# Fitting a minibinder to the charged helices of a TetR regulator

An arginine juts from a helix of our target, a TetR family transcriptional regulator, offering both a charged tip to pair with and a long stem to lean against. The starting design, an 85-residue minibinder, uses both. Every effect on binding described here, like every structure, is a computed prediction rather than a measurement.

Target sequence: MSGPTPRSPVPRRPRRHDPGRRDRLIDAALTVIAERGVAGTTHREIARAADVPLGSMTYHFASLDEVLAEAFTRHADSVARVFDERLSAARDRDAAIEAVITLVSDDLLGARQDLVLSVELYVAAARNPALRTVTQAWMARSRQALERHFDATTARELDALIEGLVLHSALSTDPMTPEQIRHAICRHLR

Starting binder: MSREFFERFVRLLREEIEELRASKSLMHKRAAEFLERFLEAVLEEGITDSEDIIDRLYELLRKYGSYGYSGAYLAVKVIKEARNA

A model of the two together, with the target as the first chain:
Amino acid sequence: MSGPTPRSPVPRRPRRHDPGRRDRLIDAALTVIAERGVAGTTHREIARAADVPLGSMTYHFASLDEVLAEAFTRHADSVARVFDERLSAARDRDAAIEAVITLVSDDLLGARQDLVLSVELYVAAARNPALRTVTQAWMARSRQALERHFDATTARELDALIEGLVLHSALSTDPMTPEQIRHAICRHLR
Amino acid sequence: MSREFFERFVRLLREEIEELRASKSLMHKRAAEFLERFLEAVLEEGITDSEDIIDRLYELLRKYGSYGYSGAYLAVKVIKEARNA
């Protein structure tokens, strides 16, 4: 006999297995990864961060690897979208060069949690070949955005340079200044 | 408790939105846009219970896909902070 009490009939709530719960767990996984790394990410930590029963994890996901792949795919898609938005807005080559500088200085360096997640993805992909599909798709989308304005060789070089500039500006004890970042990008593209 | 939670939630979320809007980062600007839409929905629909607010958050996230996931993380953080005050 499962149902509301006869005292105050209330419309029956939808079942708790909706897609929103699954998305909540994936979002929580990104938070846990950013704070504790992939190594510190467990079903229990994700459920705690999402504020849901542990059983929700096993109901929605076959494995932790499935959660990680989906979480990192959502992160990678977000970063790639920023590339696409900046470069699609650029109307000529000079504007595209400025868009690349803005990507590094404002977007990628301005989003520290996303930087940590990107580094965690690379480490995870080094250890788990299934996650290499995620990094490959990410890099392909970033290069596609750059190819709106640059040839394939230049776009590939820029994609790598952007990552190096971000890492050396964010994680070095002697970080690159904004002027050094601009110089590196301009020098490469002339 | 619920009234105090909701008033604290709205205040903290507005502060987060303002901070994100001031950022030069496109990721932050898109997060702010998502959170603004979320807050408007919560206020217009009169949703005050924290679990219902979370349900509405992820309903909106599904509509906008991965575009707003950074905003969802921040909204959950605010909800937790408002609960624990």

That arginine is the target's Arg24, and the binder's third helix lies across it. Helix 2 meets the target around Val82 and Glu85, while helix 4 reaches Leu30, Thr31, Arg74 and Arg81. Each candidate swaps binder residues in the best design so far, called the baseline, and is compared with it.

## 1. What does Tyr73Trp + Val76Leu do?

Both swaps enlarge side chains on helix 4. Tyr73 rests against the target's Thr31 and hydrogen-bonds to Gln113, while Val76 grazes Ala49. The candidate is predicted to bind worse and is dropped. It yields no reliable model of the complex, so crowding is only a guess.

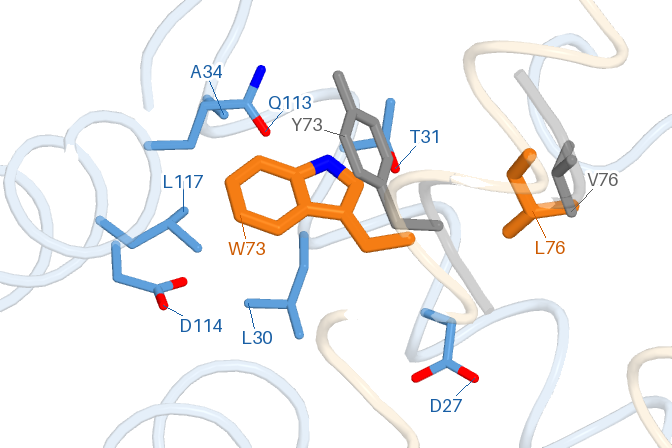
Tyr73Trp + Val76Leu near Thr31 and Gln113, with old side chains gray, new ones orange and target residues blue. Throughout, dashed lines are the polar contacts of just the one model drawn; the text goes by what most predictions agree on, which may be fewer bonds.

## 2. How does Asp55Pro + Val76Ser fare?

Asp55, on helix 3, just reaches the target's Arg13, and Val76 only brushes Ala49. Predicted binding is worse, so the starting design stays. The binder cannot be placed with confidence. Proline may disturb the helix, but its effect cannot be separated from the serine's.

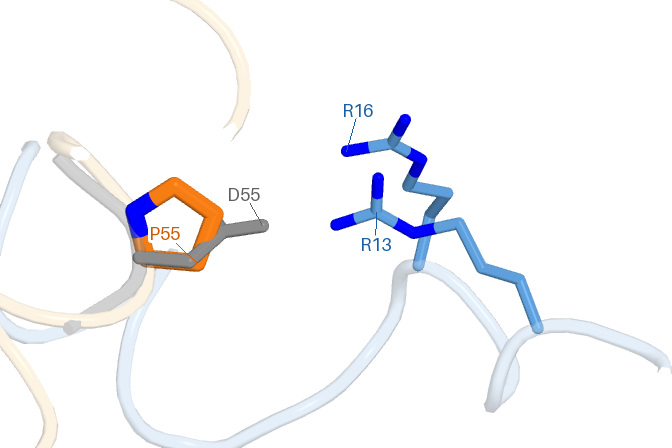
Asp55Pro, laid onto the earlier design's pose, near the target's Arg13 and Arg16.

## 3. What happens with Tyr73Ile?

This swap removes the ring lying against the target's Thr31 and Gln113, along with its hydrogen bond. The candidate is predicted to bind better and becomes the baseline. Ile73 touches both residues, and the binder's Val76 now settles against Thr31 too. A compact hydrophobic side chain seems to suit this spot, and the hydrogen bond appears dispensable.

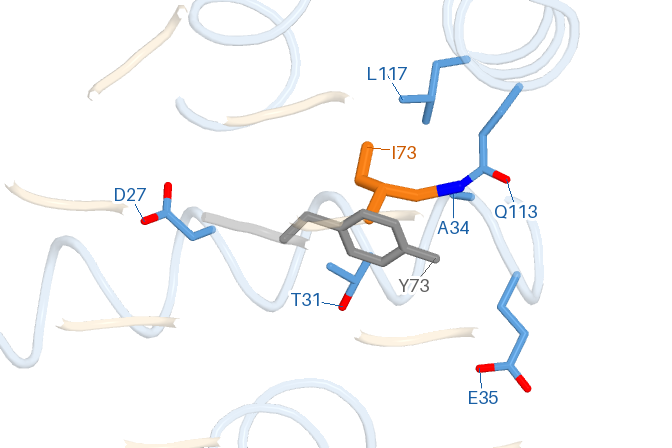
Tyr73Ile beside the target's Asp27, Thr31 and Gln113.

## 4. Where does Leu61Asp + Tyr64Asp lead?

On helix 3, Leu61 leans on the target's Asp27, while Tyr64 has no lasting contact. Together the swaps are predicted to improve binding, and both carry forward.

Asp61 forms a salt bridge with the target's Arg74, though it also sits near the negative Asp23 and Asp27. The binder shifts, bringing its Glu51 and Ile54 onto Arg24. This reseating may explain the gain, but neither swap can claim it alone.

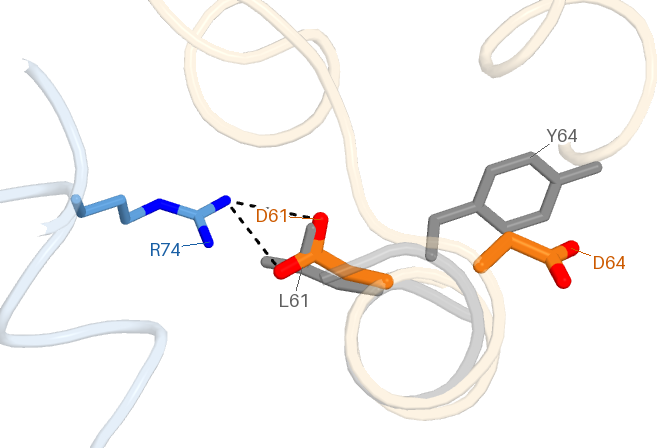
Leu61Asp + Tyr64Asp and the target's Arg74, with the old binder laid onto the new pose.

## 5. What comes of Arg62Glu + Ala72Gly?

Arg62, on helix 3, lies against the target's Pro19 and pairs with Asp23. Ala72, on helix 4, skims Asp27. This candidate is predicted to bind worse and is set aside.

Glu62 ends up near the like-charged Asp27, the binder moves, and its Glu51 loses the bridge to Arg24. Reversing a charge beside an acidic patch is a plausible cause, although glycine may also loosen helix 4.

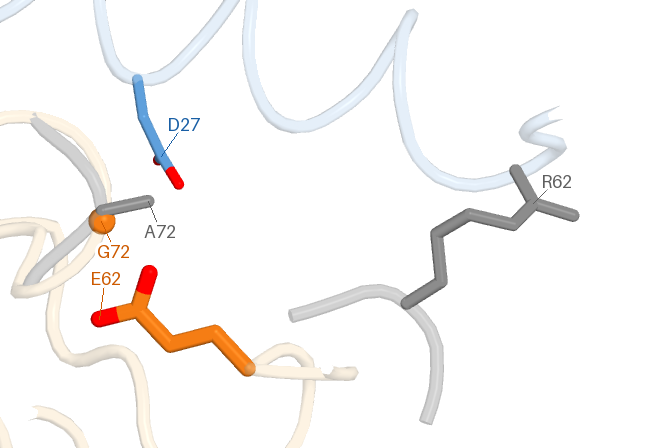
Arg62Glu + Ala72Gly and the target's Asp27, with the old binder laid onto the new pose.

## 6. Does Ser50Lys change anything?

Ser50, on helix 3, has no stable partner on the target. With lysine there, the design is predicted to bind better, and the swap is kept. Lys50 reaches the target's loop residue Asp51 to make a salt bridge, which probably outweighs its closeness to the positive Arg24.

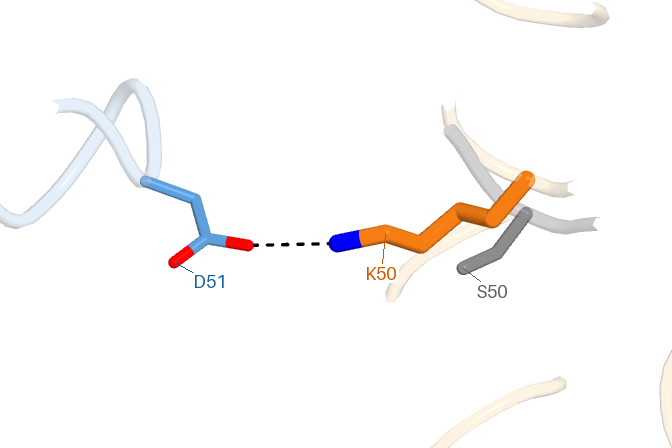
Ser50Lys beside the target's Asp51.

## 7. What is the effect of Tyr67Asn?

Tyr67, on helix 4, lies across the target's Arg81 and Val82 and hydrogen-bonds to Glu85. Binding is predicted to be far worse, and the tyrosine stays.

Asn67 scarcely reaches Arg81. Farther off, the binder's Glu51 loses its bridge to Arg24 and its Tyr58 loses a hydrogen bond to Asp27. Asparagine is probably too short to replace a ring that supplies both packing and a distant polar tip.

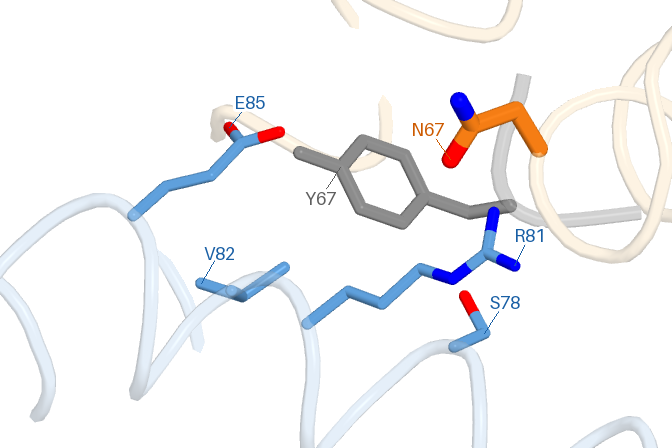
Tyr67Asn with the target's Ser78, Arg81, Val82 and Glu85.

## 8. How does Ile47Leu + Asp61Ala compare?

Ile47 sits in a binder loop without steady target contact. Asp61 pairs with the target's Arg74, close to Asp23 and Asp27. The pair is predicted to bind better and gives the new baseline.

Neither new residue holds a contact, but the binder's Tyr69 gains a hydrogen bond to Asp23 and its Ser66 meets Ser78. Relieving repulsion may be worth more than the lost salt bridge, though the loop swap could contribute.

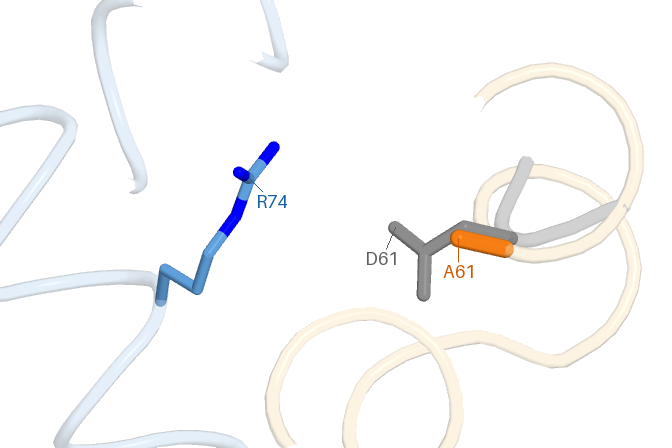
Asp61Ala near the target's Arg74.

## 9. What about Glu16Lys + His28Gln?

Glu16, on helix 1, makes no regular contact, and His28, on helix 2, lightly touches the target's Gly110 and Ala111. Predicted binding is about the same, so the baseline stands. Lys16 finds no partner and Gln28 only grazes Gly110, suggesting that little rests on either position.

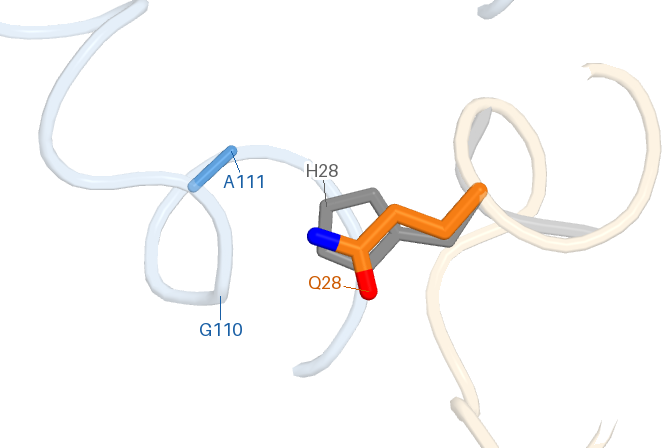
His28Gln beside the target's Gly110 and Ala111.

## 10. What follows from Tyr69Val?

From helix 4, Tyr69 presses against the target's Asp23 and Arg74 and hydrogen-bonds to the aspartate. The valine version is predicted to bind far worse and is discarded.

Val69 touches the target's Leu30 and Arg74, but the binder shifts, and helix 3 loses contacts with Pro19, Arg24 and Asp27. The tyrosine's reach and hydroxyl may help hold the whole binder in position.

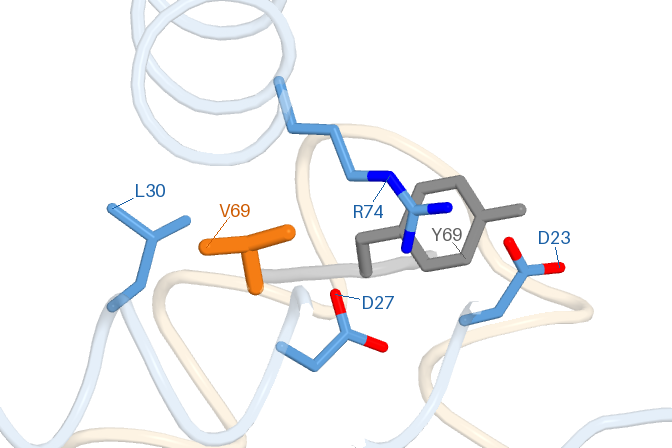
Tyr69Val among the target's Asp23, Asp27, Leu30 and Arg74.

## 11. How does Asn84Asp turn out?

Asn84, at the end of helix 4, has no persistent contact with the target. The candidate is predicted to bind about as well as the baseline and is not adopted. Asp84 has no partner either, so the added charge is probably too remote to matter.

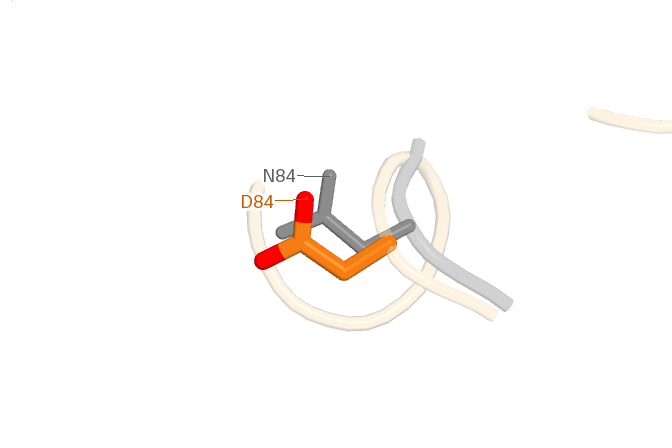
Asn84Asp, with no target residue close enough to be drawn.

## 12. What does Glu51Gln bring?

The binder's Glu51, on helix 3, bridges to the target's Arg24 but also lies near the target's Asp51. Neutralizing it is predicted to worsen binding, so glutamate remains. Gln51 makes only glancing contact with Arg12 and Arg24. Here the salt bridge seems worth the nearby repulsion.

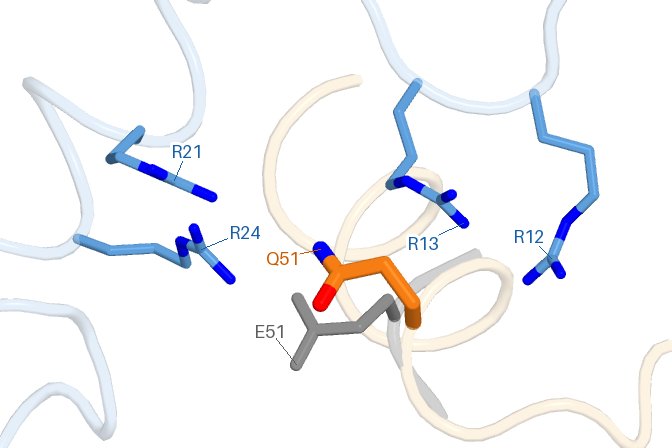
Glu51Gln with the target's Arg12, Arg13, Arg21 and Arg24.

## 13. How does Leu26His + Ile73Asn play out?

Leu26, on helix 2, nestles among the target's Val82, Glu85 and Arg86, with a backbone hydrogen bond to Asp107. Ile73 by now rests on Asp27 and Leu30. The candidate is predicted to bind far worse, and neither swap is kept.

His26 retains the backbone bond and hydrogen-bonds to Glu85, while Asn73 bonds to Thr31. Both lose their predecessors' packing. The new hydrogen bonds apparently cannot repay that loss, though each swap's share is unknown.

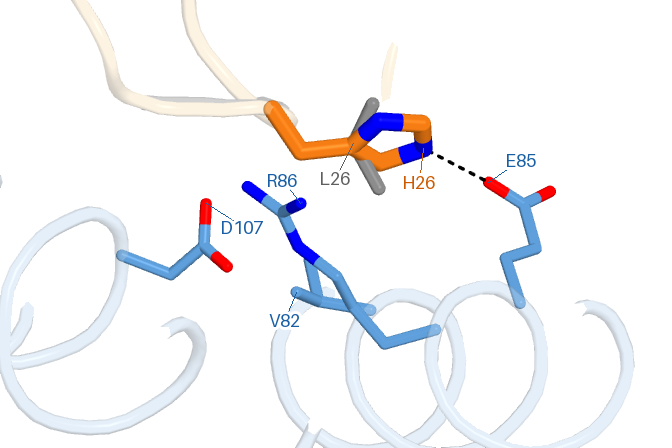
Leu26His with the target's Val82, Glu85, Arg86 and Asp107.

## 14. What results from Asp64Asn + Ile73Ser?

Asp64 has a backbone hydrogen bond with the target's Arg81, and Ile73 covers Asp27 and Leu30. The prediction is for worse binding, leaving the baseline in place. Asn64 preserves the bond, while Ser73 touches Asp27 but no longer Leu30. Lost hydrophobic contact is a likely cause, though removing the charge at position 64 may also count.

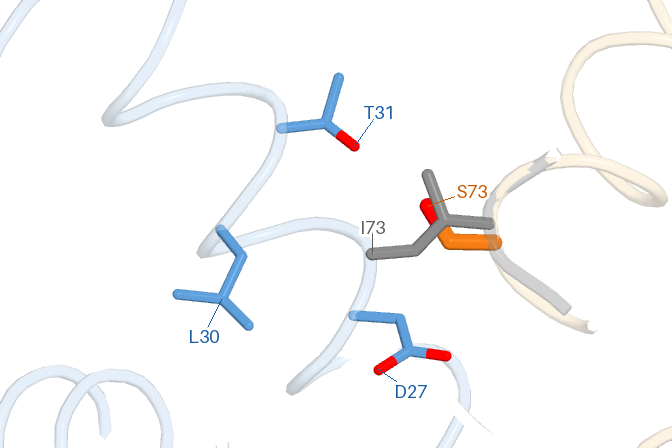
Ile73Ser near the target's Asp27, Leu30 and Thr31.

## 15. What does Leu26Tyr do?

This swap puts a ring where leucine meets the target's Val82, Glu85 and Arg86. It is predicted to bind worse, and leucine stays. Tyr26 keeps the contacts with Glu85, Arg86 and Asp107 and adds a hydrogen bond to Glu85. Like histidine, however, it gives up Val82, which suggests that this nonpolar contact matters more.

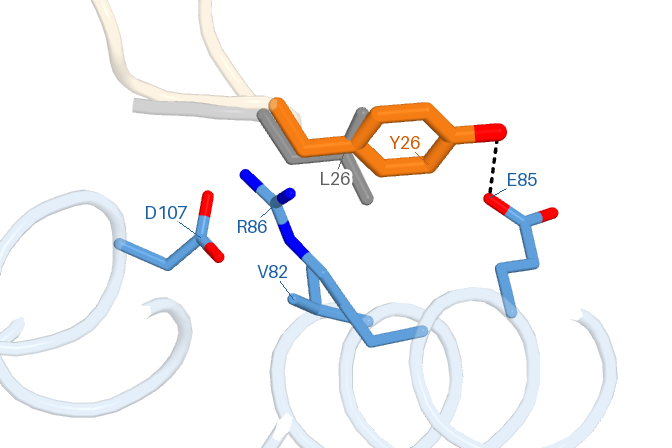
Leu26Tyr with the target's Val82, Glu85, Arg86 and Asp107.

## What this target wants from a binder

The best design is candidate 8, which differs from the start by Ile47Leu + Ser50Lys + Leu61Ala + Tyr64Asp + Tyr73Ile. It is predicted to bind far better than the starting design, and its interface is modelled with confidence.

Final binder: MSREFFERFVRLLREEIEELRASKSLMHKRAAEFLERFLEAVLEEGLTDKEDIIDRLYELARKDGSYGYSGAILAVKVIKEARNA

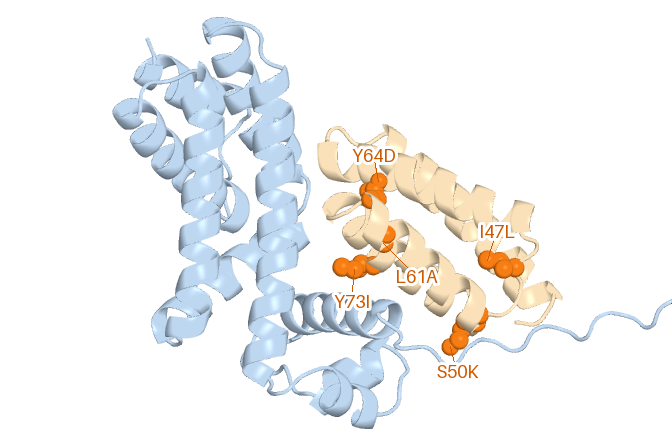
The final complex, with the target pale blue, the binder pale orange and side chains that differ from the start as orange spheres.

The predictions favor tyrosines at binder positions 67 and 69, where each lies against a target arginine and hydrogen-bonds to an acidic residue. The binder's Tyr58 does likewise with Arg24 and Asp27, though no swap tests it. Aliphatic side chains are favored at positions 26 and 73: leucine against the target's Val82, and isoleucine against its Leu30.

On helix 3, the favored charges complement their partners. Lys50 faces the target's Asp51, Glu51 faces Arg24 and, less certainly, Arg62 is preferred opposite Asp23. A small neutral residue appears to suit position 61, though that evidence also comes from a paired swap.

The predictions argue against shortening Tyr67 or Tyr69, trading hydrophobic packing for extra hydrogen bonds, and leaving acidic side chains beside the target's Asp23 and Asp27.